# Mutating a nanobody against an MPN domain-containing protein

The target is an MPN domain-containing protein from unclassified Acidobacteriota.

Target sequence: MLEAIAAHARRDSPQECCGLLIGSDTEVIEAVATANIAQDPRRRYEVAPAEHFAQIRRCRDERSPDGTPLRVMGVYHSHPHSDPVPSPTDLEQAFEEFLYLIAGPAEPPGAMTIRGYRLRAGAFEVVELMEASIDDR

Starting nanobody, numbered sequentially along the chain: QVQLQESGGGLVQAGGSLRLSCVASGRSISNLMMVWFRQAPGKERKFVAAILGRATEPAESVKGRFTISRDNAKNTVHLQMNSLKPEDTAVYYCHSTFMLNGEEYWGKGTQVTVSS

This is the structural model for those sequences.
Amino acid sequence: MLEAIAAHARRDSPQECCGLLIGSDTEVIEAVATANIAQDPRRRYEVAPAEHFAQIRRCRDERSPDGTPLRVMGVYHSHPHSDPVPSPTDLEQAFEEFLYLIAGPAEPPGAMTIRGYRLRAGAFEVVELMEASIDDR
Amino acid sequence: QVQLQESGGGLVQAGGSLRLSCVASGRSISNLMMVWFRQAPGKERKFVAAILGRATEPAESVKGRFTISRDNAKNTVHLQMNSLKPEDTAVYYCHSTFMLNGEEYWGKGTQVTVSS
């Protein structure tokens, strides 16, 4: 899952990429790429409301392999030219309790690193990313 | 729980304008996807426009004529309807989805009638 996000960020650079995170309270099981509909996609991202709604509706109808209810629980986007740290705009647009993954440049040049954040009490808190099995065979 | 109350409907001549409002209570609209639907008599309910955060998305049939917006301080979403046509005649419903869990809420609707 993390490599798919990094590949999306590299592919769309120098524009910001974005997408949705599907999972449970404790695990992300899928990253769904979405179009960035922002007017200035080099500096901002926006997920279309219709794409977001479609995923919410899909999650109502689907369950994880173990029967756990699924939901849209997060968003990812990229910073093609800056550190993977939330901007003031990211804070303004964030939903409480959602996971936010931000991909940004890393060493060596061309590599991407991904940082996780969750909005709590009006501020982003850093979230440790633990590699779940991404063998979603 | 979220409650939604629409207002601003009425009778208007073709080419006229109306502004619908939907006041939400129970939750901040900053955590809600807000959507307008409409239903003509004997027809299925159809999407009109959605707003989530700053992102807005009108249906193609109303693009350029209808604008959705929000006022977070009043917990209110608006639908500005310009260049109205008789085919816009319907009951207009406010709808919301809570982003955290996907729960959906509906208003009671407001009638818009466009005479030729």

All structures and binding effects described here were predicted by computation, not measured.

## Step 1: E57V

E57V was predicted to bind far worse than the starting design. In CDR2, Glu57 had rested against the target's Pro49 and Ala50 and hydrogen-bonded to the Ala50 backbone. Valine's side chain cannot make that bond, which may explain why the variant found no reliable binding position.

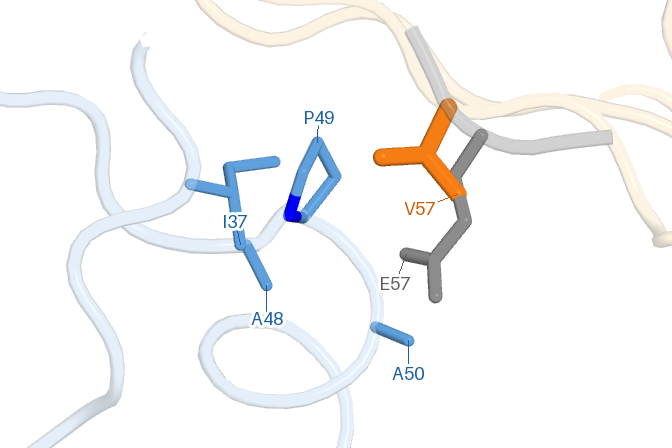
E57V near target Pro49 and Ala50, with the old side chain gray, the new one orange and target residues blue. Each close-up shows one of several predicted models, with close polar atoms joined by dashes; the description keeps to bonds found in a majority of the models.

## Step 2: E104Q

Predicted binding was also far worse with E104Q. Glu104 in CDR3 had formed salt bridges with target Arg57 and Arg60, and the neutral variant could not be placed with confidence. This particular design may have depended on that charge pairing.

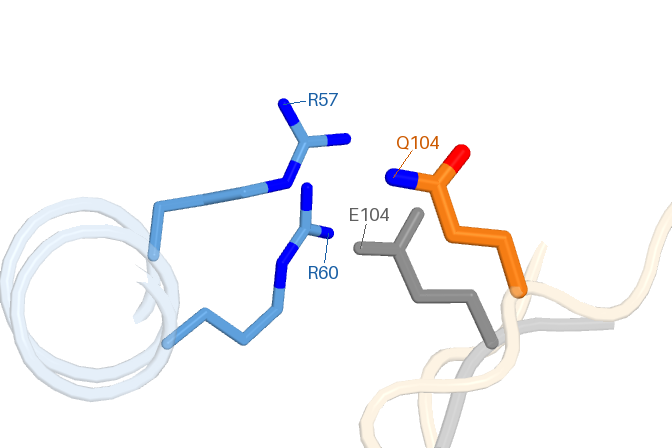
E104Q laid onto the earlier pose, with target Arg57 and Arg60.

## Step 3: T97Y

T97Y gave much worse predicted binding. The tyrosine kept this CDR3 position's contact with target Ile56 and reached Arg60. However, binder Met33 traded target Pro49 for Ile56, Met99 lost Ile56, and Glu104 lost its salt bridge to Arg57. The bulky ring apparently displaced its neighbors.

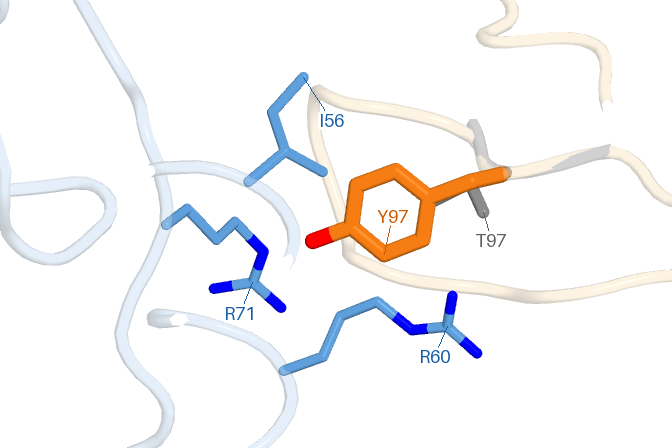
T97Y with target Ile56, Arg60 and Arg71, the old binder laid onto the new pose.

## Step 4: G53S, R54W and M99W

Together, G53S, R54W and M99W were predicted to bind far worse. Gly53 had only grazed target Gln93, while Arg54 had hydrogen-bonded to the Gln93 backbone and paired with Glu46. Met99 had nestled among target His52, Ile56, Phe95 and Phe98. Losing the salt bridge or crowding that patch could have hurt, but no dependable complex emerged to show which.

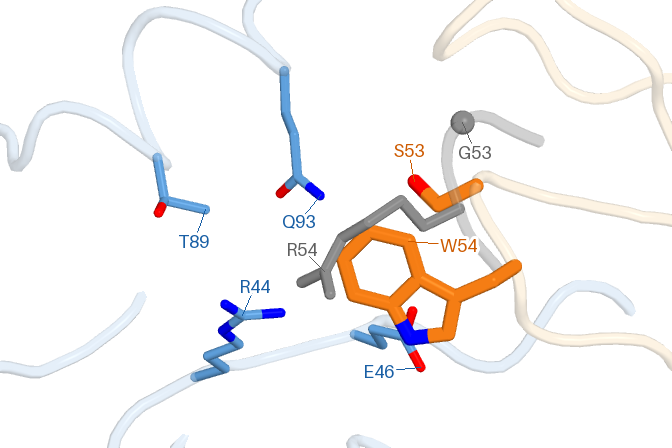
R54W and G53S with target Arg44, Glu46, Thr89 and Gln93.

## Step 5: E57S

E57S was predicted to bind better and became the running best. Serine kept the contacts with target Pro49 and Ala50, including the hydrogen bond to the Ala50 backbone, and binder Val35 and Phe47 now reached target Phe53. A shorter polar side chain may have let the nanobody settle closer.

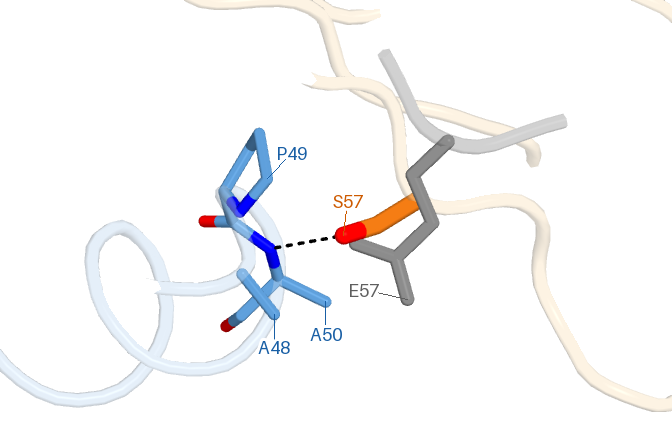
E57S with target Ala48, Pro49 and Ala50.

## Step 6: I51L, S57M and G102R

Against the new running best, I51L, S57M and G102R made predicted binding far worse, leaving the complex uncertain. Ile51 had hardly reached target Pro49, and Gly102 had made a backbone hydrogen bond to target Arg60. Methionine removed Ser57's hydroxyl, and arginine put positive charge near Arg60. Either could have contributed.

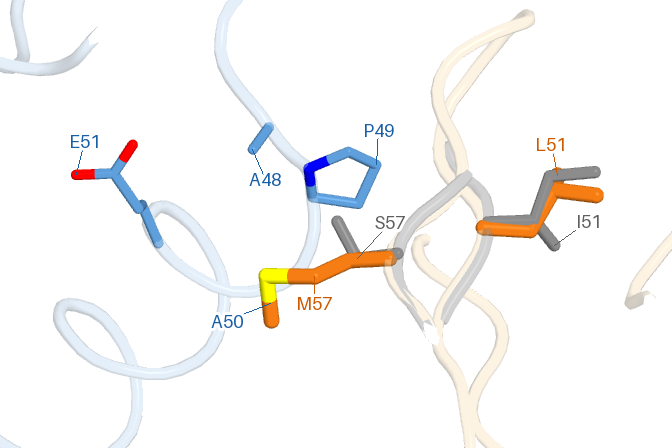
S57M and I51L laid onto the earlier pose, with target Ala48, Pro49, Ala50 and Glu51.

## Step 7: N31Y, S57Y and G102N

The combination of N31Y, S57Y and G102N was expected to bind much worse, and no convincing arrangement was found. Asn31 had only brushed target Phe95, and Gly102 had bonded to Arg60 through its backbone. Tyrosine may have been too large for Ser57's place beside target Pro49 and Ala50, though its effect was not isolated.

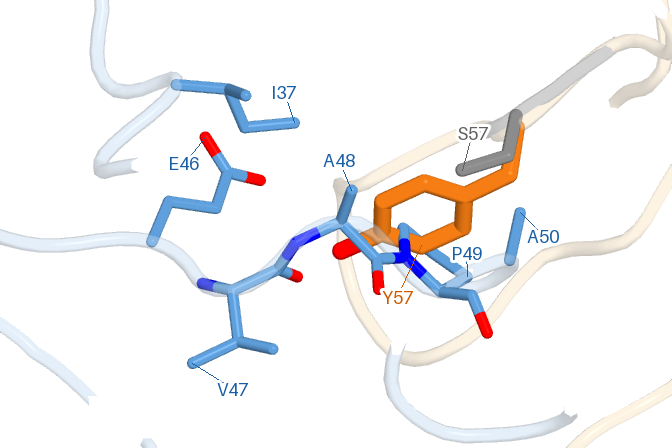
S57Y laid onto the earlier pose, with target Ile37 and Glu46 through Ala50.

## Step 8: L52Q, R54H and S57G

With L52Q, R54H and S57G, the nanobody was predicted to bind far worse and had no clear placement. Leu52 had sat against target Pro49, His52 and Phe95, a largely nonpolar surface that probably suits glutamine less well. Glycine also removed Ser57's hydroxyl. Arg54 had by now only skimmed target Glu46, so it had less to lose.

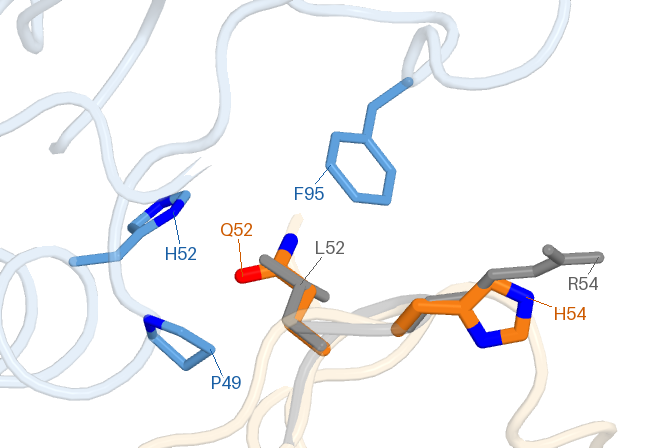
L52Q and R54H laid onto the earlier pose, with target Pro49, His52 and Phe95.

## Step 9: M33Y

M33Y was modelled as binding far worse, without a trustworthy complex. Met33 in CDR1 had fitted against target Pro49, His52 and Phe53. A rigid ring with a polar tip probably could not follow that surface as flexible methionine did.

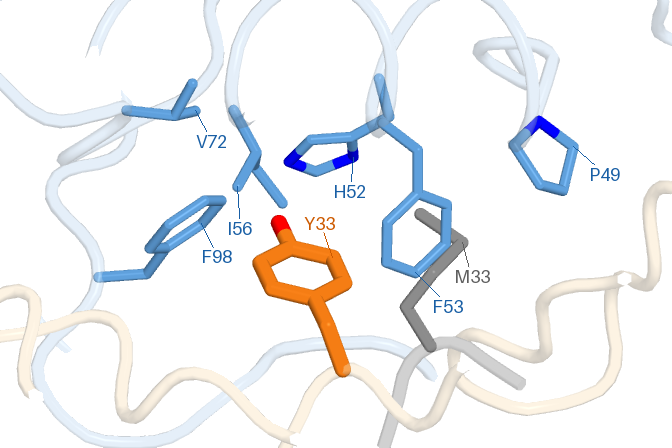
M33Y with target Pro49, His52, Phe53, Ile56, Val72 and Phe98.

## Step 10: M33F

M33F was predicted to bind worse, though less drastically. Phenylalanine kept methionine's partners and added target Ile56, while binder Thr97 gained target Phe53. In exchange, binder Ala50 lost target Pro49 and Leu52 lost target His52. The ring seems to have fitted at CDR2's expense, and tyrosine's hydroxyl may have made the fit harder still.

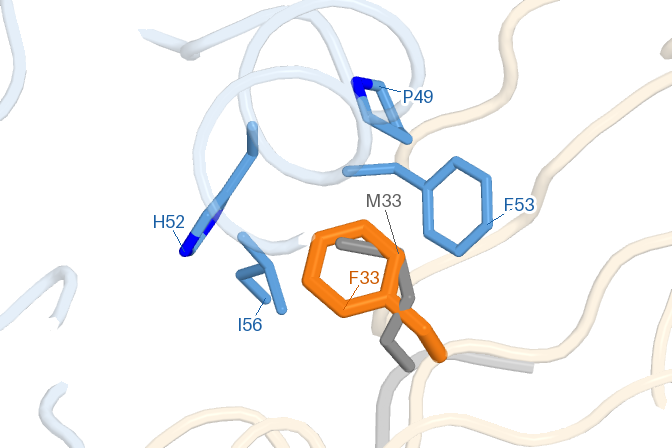
M33F with target Pro49, His52, Phe53 and Ile56.

## Step 11: V35F, S57L and E104Y

Predicted binding became far worse with V35F, S57L and E104Y, and the complex was poorly defined. Val35 had touched target Phe53, Ser57 had bonded to the target's Ala50 backbone, and Glu104 had paired with Arg60. The set added bulk while removing a hydroxyl and a charge, so no single cause could be assigned.

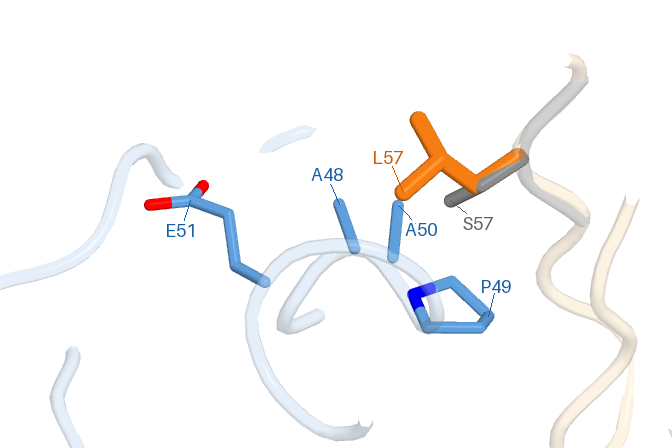
S57L laid onto the earlier pose, with target Ala48, Pro49, Ala50 and Glu51.

## Step 12: A50D

A50D alone was enough for far worse predicted binding, with no credible docking. The binder's Ala50 had lain against target Pro49. Aspartate likely forced a charge into a tight, nonpolar spot with nothing to pair with it.

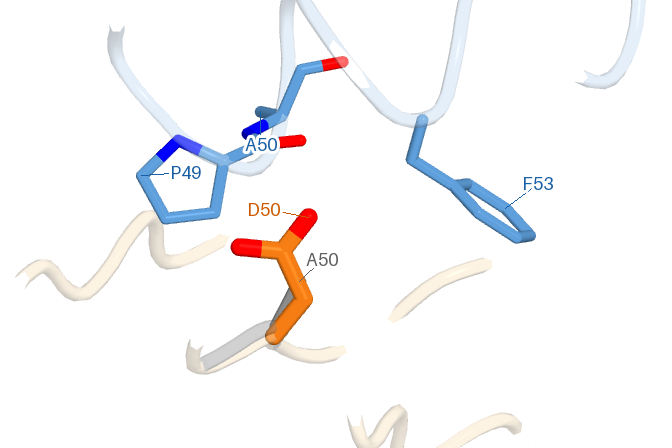
A50D laid onto the earlier pose, with target Pro49, Ala50 and Phe53.

## Step 13: A50E, T97M and L100Y

The variant carrying A50E, T97M and L100Y was predicted to bind far worse and could not be positioned reliably. Glutamate again put an acid beside target Pro49, possibly repeating the previous problem. Thr97 had touched target Ile56 and Leu100 had touched Glu97, so the larger replacements there may also have mattered.

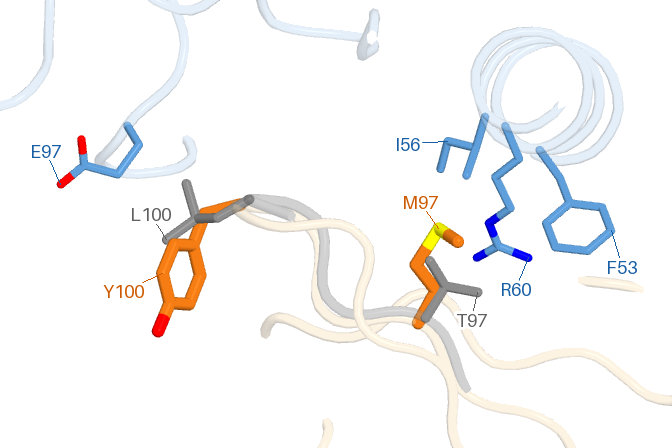
L100Y and T97M laid onto the earlier pose, with target Phe53, Ile56, Arg60 and Glu97.

## Step 14: G53N

Better binding was predicted for G53N, which joined E57S in the running best. Gly53 had made no consistent contact with the target. Asparagine leaned on target Gln93 and hydrogen-bonded to its backbone, probably giving CDR2 an extra anchor on that loop.

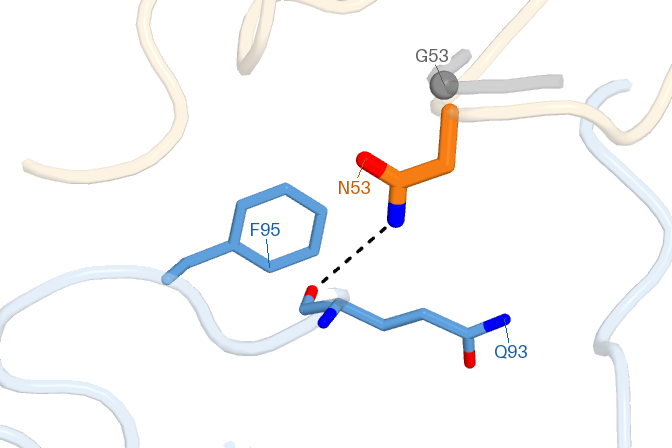
G53N with target Gln93 and Phe95.

## Step 15: N31E, L100A and G102D

N31E, L100A and G102D together were predicted to bind better, and all were carried forward. Asp102 kept glycine's backbone hydrogen bond to target Arg60 and added packing and a salt bridge with Arg71. Ala100 preserved leucine's contact with target Glu97 and its backbone bond to Arg71, suggesting that a long side chain was unnecessary.

Binder Met99 also gained a backbone bond to Arg71, and Glu104 settled against Arg60. Meanwhile, position 31 lost its contact with target Phe95, Met33 lost Pro49, and Thr97 lost Ile56. The new salt bridge is a plausible source of the gain, but no mutation was tested alone.

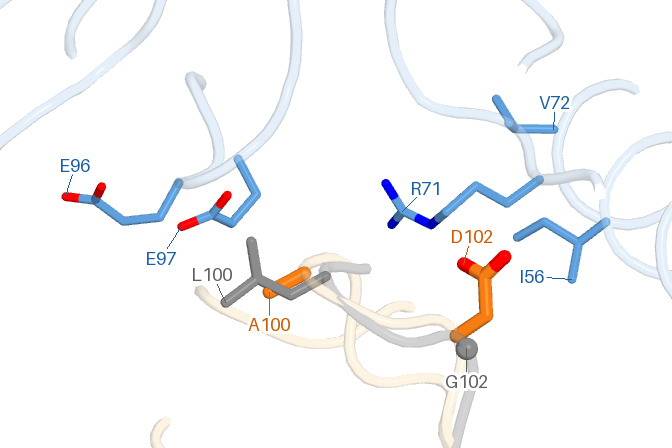
L100A and G102D with target Ile56, Arg71, Val72, Glu96 and Glu97.

## Step 16: E104Q

This time, E104Q left predicted binding about the same and was not kept. Glutamine still lay against target Arg60 but lost the salt bridge. The contrast with step 2 suggests that contacts gained since then, perhaps including Asp102 with target Arg71, had made this charge dispensable.

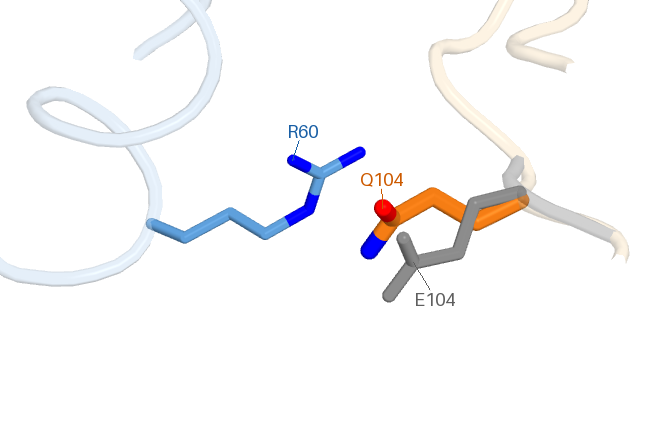
E104Q with target Arg60.

## Step 17: D102E

D102E made little difference to predicted binding, so Asp102 stayed. Glutamate gave up the salt bridge to target Arg71 but still touched it, kept the backbone bond to Arg60, and added contact with Ile56 and a hydrogen bond to the Val72 backbone. Binder Met99 and Ala100 lost their bonds to Arg71, and binder Ala50 lost target Pro49. Gains and losses apparently cancelled.

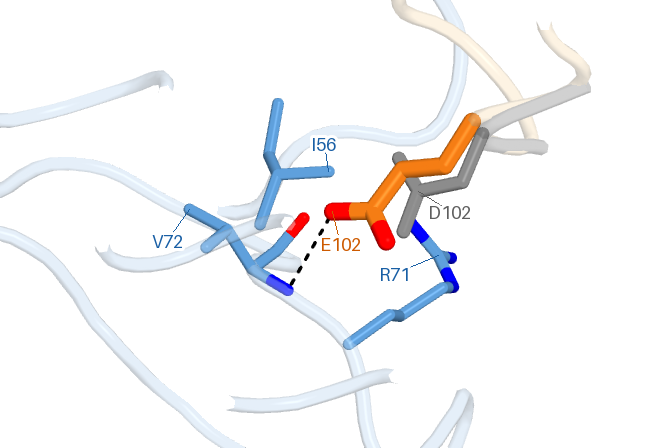
D102E with target Ile56, Arg71 and Val72.

## Step 18: V35W

V35W was predicted to bind far worse than the running best. Tryptophan touched target Phe53, as valine had, but binder Phe37 lost Phe53 and binder Ala50 lost Pro49. The large ring probably held its neighbors away from the target.

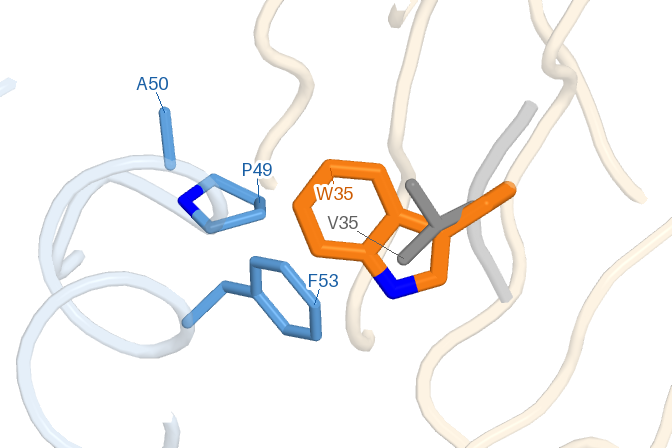
V35W with target Pro49, Ala50 and Phe53.

## The final design and what the target wants

The best design came from step 15 and carried N31E, G53N, E57S, L100A and G102D. It was predicted to bind far better than the start, with a confidently modelled interface.

Final sequence: QVQLQESGGGLVQAGGSLRLSCVASGRSISELMMVWFRQAPGKERKFVAAILNRATSPAESVKGRFTISRDNAKNTVHLQMNSLKPEDTAVYYCHSTFMANDEEYWGKGTQVTVSS

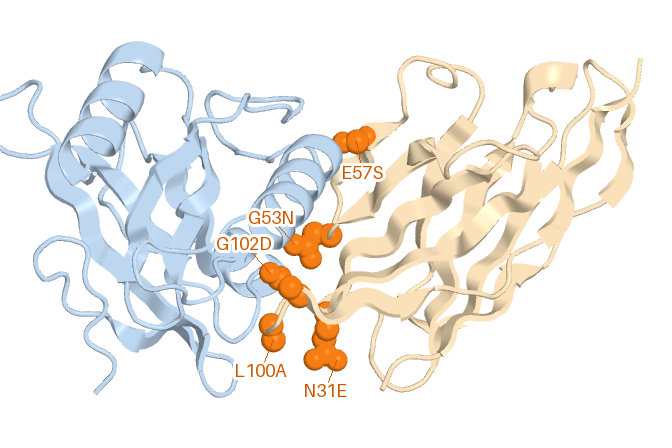
The final complex, with the target pale blue, the binder pale orange and side chains that differ from the start as orange spheres.

The predictions favor a close, mostly nonpolar fit around target Pro49, His52, Phe53 and Phe95. Binder Met33, Val35, Phe37, Phe47, Ala50, Leu52, His95 and Met99 supplied it. They argue against aromatic rings at binder positions 33, 35 and 97, even where these add contacts, and against an acid at position 50.

In CDR2, they favor compact polar side chains that reach the target's backbone: Ser57 for target Ala50 and Asn53 for target Gln93. Valine at binder position 57 is one to avoid.

In CDR3, they favor backbone hydrogen bonds to target Arg60 and Arg71, with acidic side chains nearby. Alanine sufficed at binder position 100, and either aspartate or glutamate served at 102. The charge at 104 mattered in the starting design but was optional in the final one, so the predictions support removing it only when the rest of the interface is well anchored.